A methionine on a helix of the chaperone HscA from Betaproteobacteria lay at the centre of the site examined here, facing a 67-residue minibinder. All structures and outcomes were computed, so every binding effect is a prediction rather than a measurement.

Target sequence: MTTNIEANIVVKPSYGLSEEQILTMLKSSFGAAEADKQARALAEAKVEATGLILAIEAALQQDSHLLTDAEKFAILEALSQLKALIDGVDHHAIHQATEALNVATEAFAAKRMDASVSRALTGKDVAQLDL

Starting binder: SKEEYLKKLLKIFFELIKEQGGNFNFIVAFDYFEAIVEEIKKEGIPATKDEYYELKKEFLEIIKEQQ

Folding the sequences together gives this model.
Amino acid sequence: MTTNIEANIVVKPSYGLSEEQILTMLKSSFGAAEADKQARALAEAKVEATGLILAIEAALQQDSHLLTDAEKFAILEALSQLKALIDGVDHHAIHQATEALNVATEAFAAKRMDASVSRALTGKDVAQLDL
Amino acid sequence: SKEEYLKKLLKIFFELIKEQGGNFNFIVAFDYFEAIVEEIKKEGIPATKDEYYELKKEFLEIIKEQQ
């Protein structure tokens, strides 16, 4: 199974290394590449989660009065679950909790947009010009 | 024209979301929406309620499509 996929990979002896030594080096590189890939996935999941946590906490400080009790509870529960996972090593679980938190904030974002539209359309959002 | 300007803002928003690789969330969608509302106000464009709601609809739909 290994031969056809690797048709464009030429294994040549290099400066006294045997074919077996070259193959061993390639196998070690594949293992290191997979470990690096998993570390990158974890780091990316943590960066995404941290950004969302900070954004939601700021939004709650400014606009939590727009939420029903049920909406607020759902957001706080999803936030707590993500915070419990974020320092761990399971990037899949972090991603799932991040998505759950995102879904939990849909109505919140919609209500914040409605408030922004109301401010833009009212005379109170028109600053006193040149005053 | 006003309609052309609002369409350009939407197009810019969609290009930003595409460049982000579909990682936008609902709270981030609000941040872009607020920025567009502030730009409309700054330019003195008298956008209607219906036009603002169309902007809102587009922002939320992009995020839902990623779910």

That methionine, M113, was surrounded by the binder's F30 and F33 from helix 2 and K56, F59 and L60 from helix 3. Toward one end of the site, binder I27 rested on target A55, I56, A59, T105 and F108. Toward the other, binder Y52 covered target V117, A120 and L121. Each design was built on, and compared with, the current lead, initially the starting binder.

F26L, at the start of binder helix 2, was predicted to bind worse than the current lead. Phenylalanine had packed against target N102 and E106 and hydrogen-bonded to N102 through its backbone. Leucine kept only the E106 contact and the binder shifted, suggesting that the ring helped to seat it.

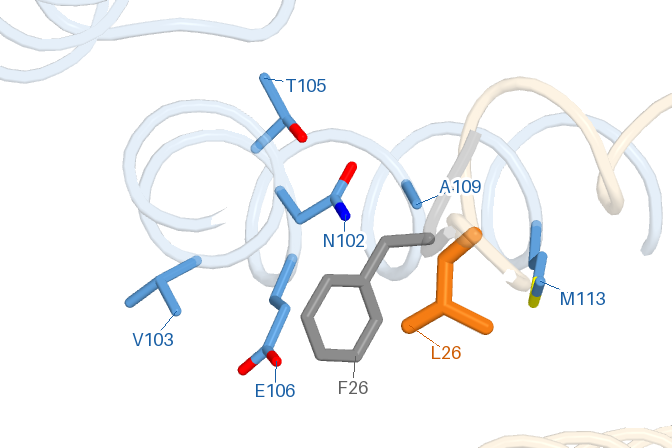
F26L near target N102, T105 and E106, with the old side chain in gray, the new one in orange and target residues in blue. Throughout, dashed lines are the polar contacts of just the one model drawn; only those that persist from model to model count as bonds in the text.

F26H seemed, in the model, to hurt binding. Histidine added hydrogen bonds to target N102, but binder N25 lost its packing on N102 and binder I27 lost target F108. The polar bonds apparently did not compensate for the lost packing.

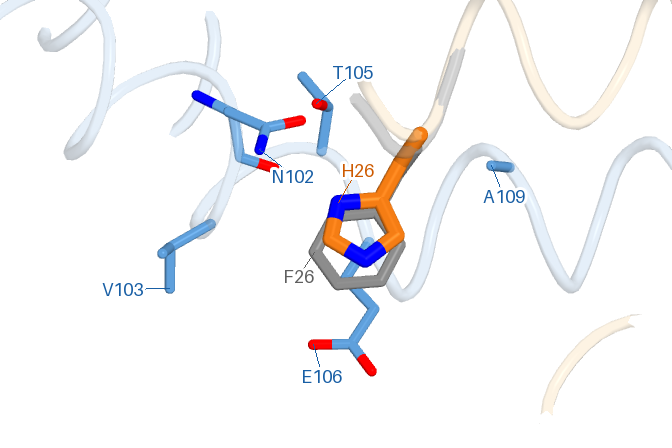
F26H beside target N102, T105 and E106.

For F30E, in helix 2, the computed outcome was a large loss. Phenylalanine had lain against target R112 and M113, whereas the variant could not be placed reliably. Despite the nearby arginine, a carboxylate was probably a poor replacement for a ring covering methionine.

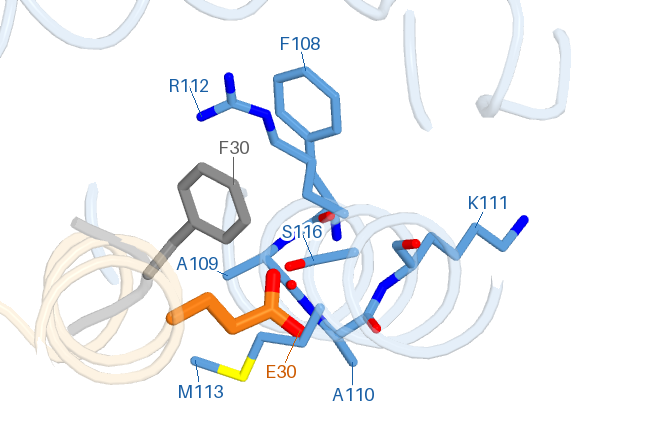
F30E, overlaid on the earlier pose, with target R112 and M113.

Introducing A29P sharply decreased predicted affinity. Alanine had only grazed target M113; proline made no stable contact, and the binder moved. Lacking an amide hydrogen, proline may have distorted helix 2, which carried much of the interface.

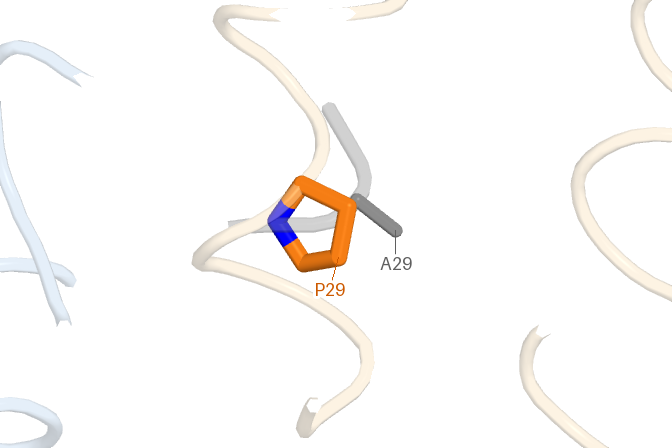
A29P, with the old binder overlaid on the new pose and no target residue near enough to draw.

The K49R change, in helix 3, increased modelled affinity and gave a new lead. Both side chains packed against target L121, so the contacts did not explain the gain, although arginine offers more surface while keeping the charge.

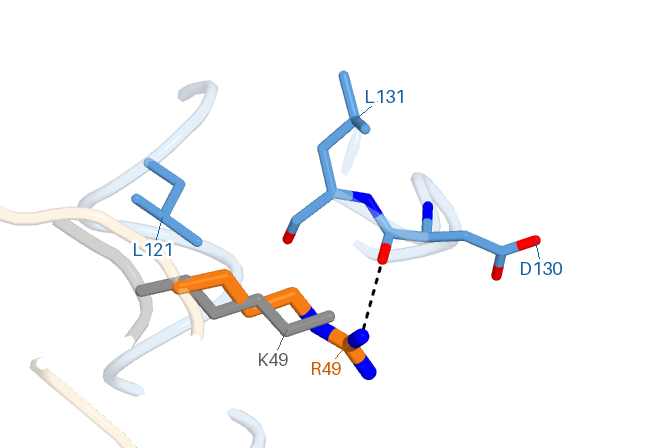
K49R with target L121, D130 and L131.

A design combining N23Q and F26L was predicted to bind far worse than the current lead. Binder N23, in a loop, had brushed target E48, and F26 had engaged target N102 and E106, but the variant had no dependable binding position. F26L had already been unfavorable alone; the share due to N23Q was not isolated.

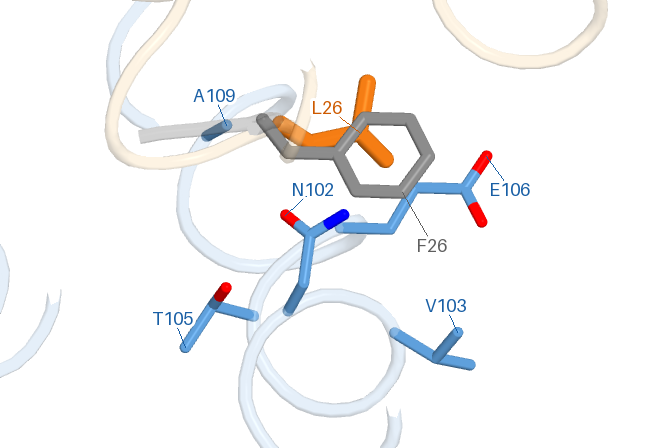
F26L from the paired change, overlaid on the earlier pose, with target N102 and E106.

P46E, in the loop before helix 3, appeared to help predicted binding and was carried forward with K49R. Neither residue contacted the target consistently, and binder E34 lost its hydrogen bond to target S116. Any benefit was presumably indirect, perhaps through loop geometry or charge.

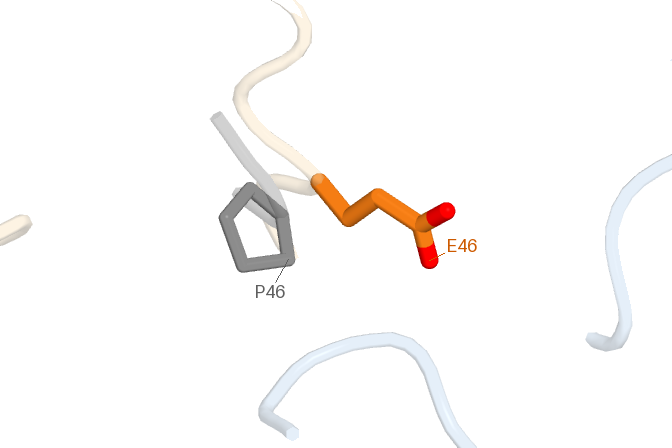
P46E, with no target residue within drawing range.

For K64R, in helix 3, the computed outcome was essentially no change, and the lead stood. Arginine formed the same salt bridge to target E106 as lysine, consistent with either positive side chain serving there.

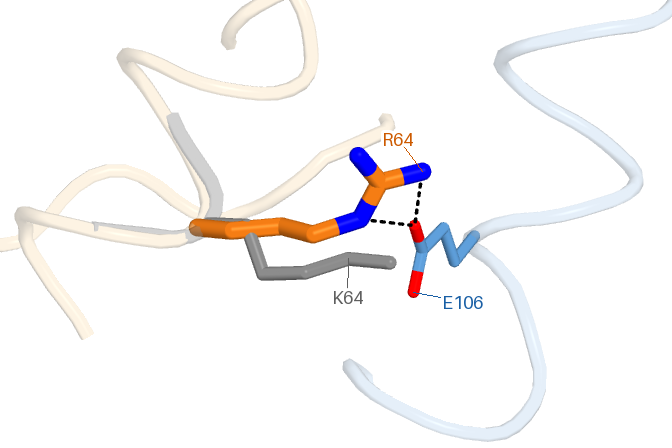
K64R opposite target E106.

Introducing F24V left predicted affinity about the same, and it was not retained. This loop residue went from slight contact with target N102 to no lasting contact, while binder E34 regained its bond to target S116. The ring at this position seemed to contribute little.

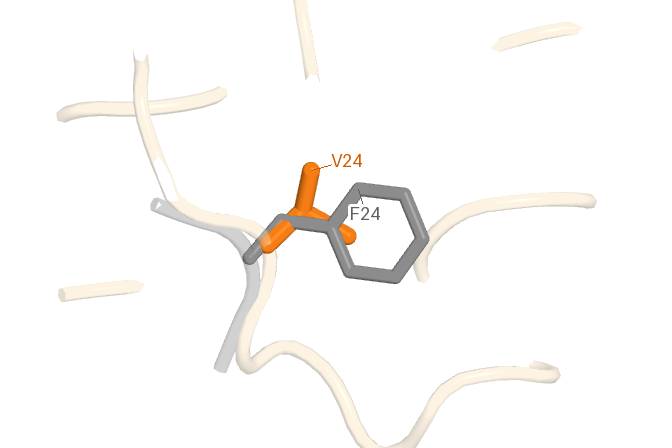
F24V, with no target residue close enough to show.

The F26N change greatly decreased modelled affinity. Asparagine kept contact with target N102 and E106 and added hydrogen bonds to N102, while binder Q67 lost its own bond to that residue. As with histidine, extra polar bonds did not appear to replace a broad nonpolar ring.

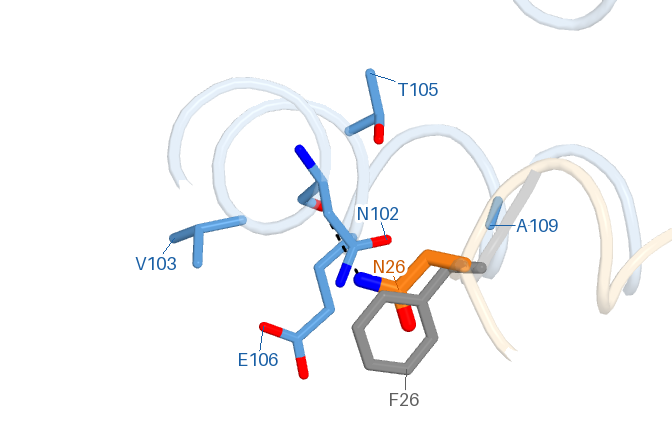
F26N beside target N102, T105 and E106.

A47F, in the loop before helix 3, was predicted to bind less well than the current lead. Phenylalanine, like alanine, only skimmed target L121, and binder L60 gained contact with target A110. These contacts left the loss unexplained, though the loop may have accommodated the bulk poorly.

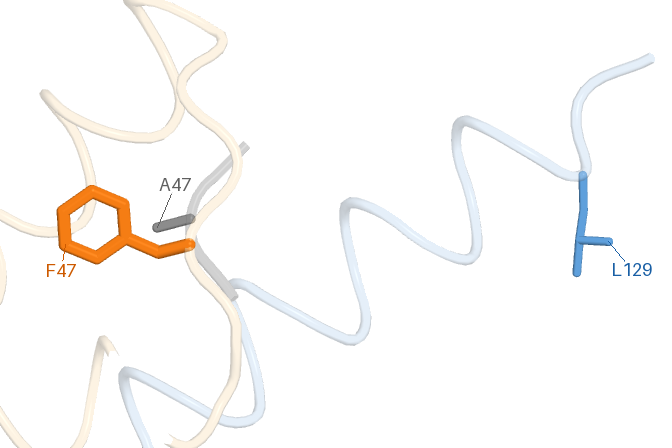
A47F near target L129.

Y53L and K64R together, both in helix 3, seemed to help binding in the model, and this design became the lead. Tyrosine had packed against target D114 and V117, whereas leucine barely reached D114. Binder R64 kept the salt bridge to target E106 and also packed against it. Since K64R alone had been neutral, the gain probably came from Y53L or the pairing, although leucine's reduced contact did not explain it.

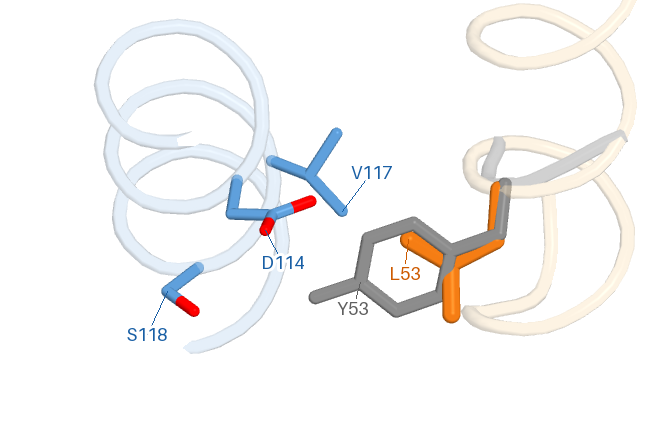
Y53L from the paired change, with target D114, V117 and S118.

For N25S, just before helix 2, the computed outcome was a loss. Asparagine had packed against target L52 and N102, while serine scarcely touched either and was probably too short to fill the space.

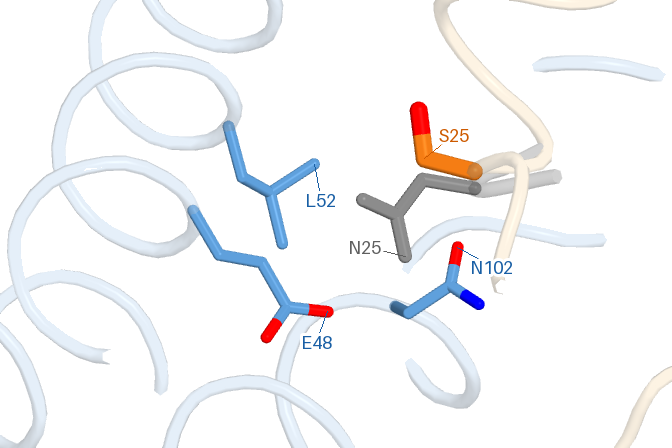
N25S with target E48, L52 and N102.

Introducing F26I strongly decreased predicted affinity. Isoleucine still packed against target N102 and E106 but lost the backbone hydrogen bond. Binder N25 also lost N102, and binder I27 lost target A59 and F108. Together with leucine, this suggested that hydrophobicity alone was insufficient and that the flat ring helped position its neighbors.

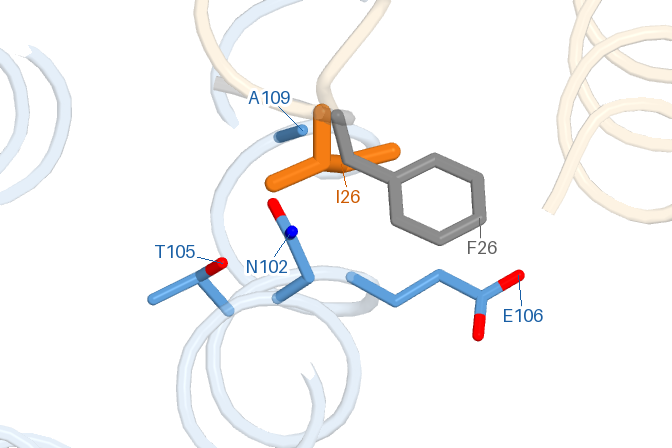
F26I beside target N102, E106 and A109.

The N23R change decreased modelled affinity. Asparagine had no persistent target contact in this lead, whereas arginine formed a salt bridge with target E99. The contacts did not account for the loss, but an exposed ion pair can gain little against the cost of ordering a long side chain.

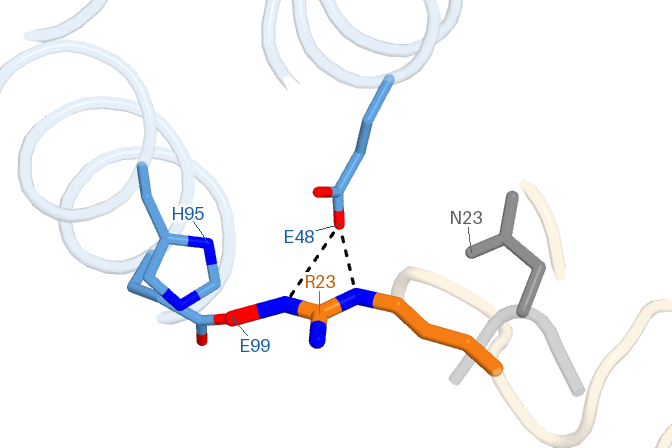
N23R with target E48, H95 and E99.

Y5F, in helix 1, was predicted to bind worse than the current lead. Neither residue maintained contact with the target, yet binder I27 lost target I56 and A109, and binder F59 lost target M113. The tyrosine hydroxyl may have helped hold the binder's helices in register.

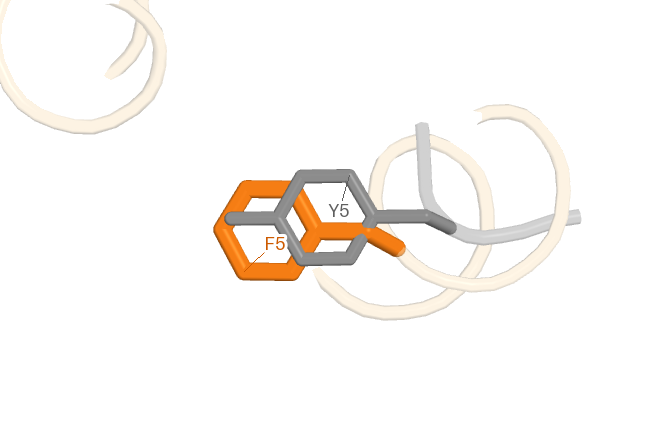
Y5F, with no target residue near enough to appear.

F33D, in helix 2, seemed to hurt predicted binding severely. Phenylalanine had covered target M113 and V117, and with aspartate no reliable complex was obtained. As at position 30, a charged group probably could not stand in for a ring against nonpolar side chains.

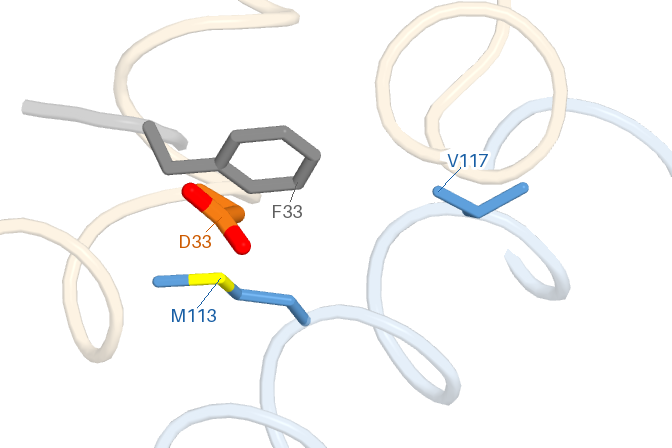
F33D, overlaid on the earlier pose, with target M113 and V117.

The best design overall carried P46E, K49R, Y53L and K64R. It was predicted to bind far better than the starting binder, with a confidently modelled interface.

Final binder: SKEEYLKKLLKIFFELIKEQGGNFNFIVAFDYFEAIVEEIKKEGIEATRDEYLELKKEFLEIIREQQ

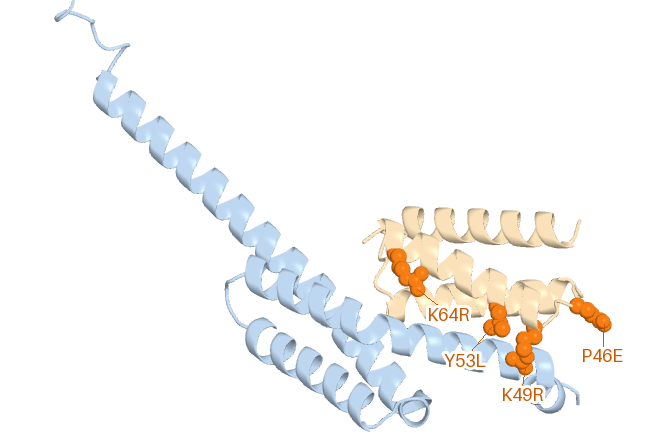
The final complex, with the target in pale blue, the binder in pale orange and the changed side chains as orange spheres.

For this target, the predictions favored nonpolar cover over M113 and V117, supplied by binder F30 and F33, with F59 and L60 also on M113. They favored phenylalanine at binder position 26, against target N102 and E106, over every substitute tried, and asparagine over serine at 25. Binder I27, in the hydrophobic patch around target I56 and F108, and binder Y52, over target V117, A120 and L121, were prominent in the interface but never varied. The same held for the salt bridges from binder E34 and K56 to target R119 and D114.

At the margins, the predictions favored arginine at binder position 49, glutamate at 46, and leucine at 53 in company with R64, although lysine and arginine were otherwise equivalent opposite target E106. They disfavored acidic residues at binder positions 30 and 33, proline at 29, phenylalanine at 47 and loss of the Y5 hydroxyl. Extra hydrogen bonds from position 26 and a new salt bridge from position 23 came with weaker predicted binding, so preserving the packing appeared to matter more than adding polar contacts.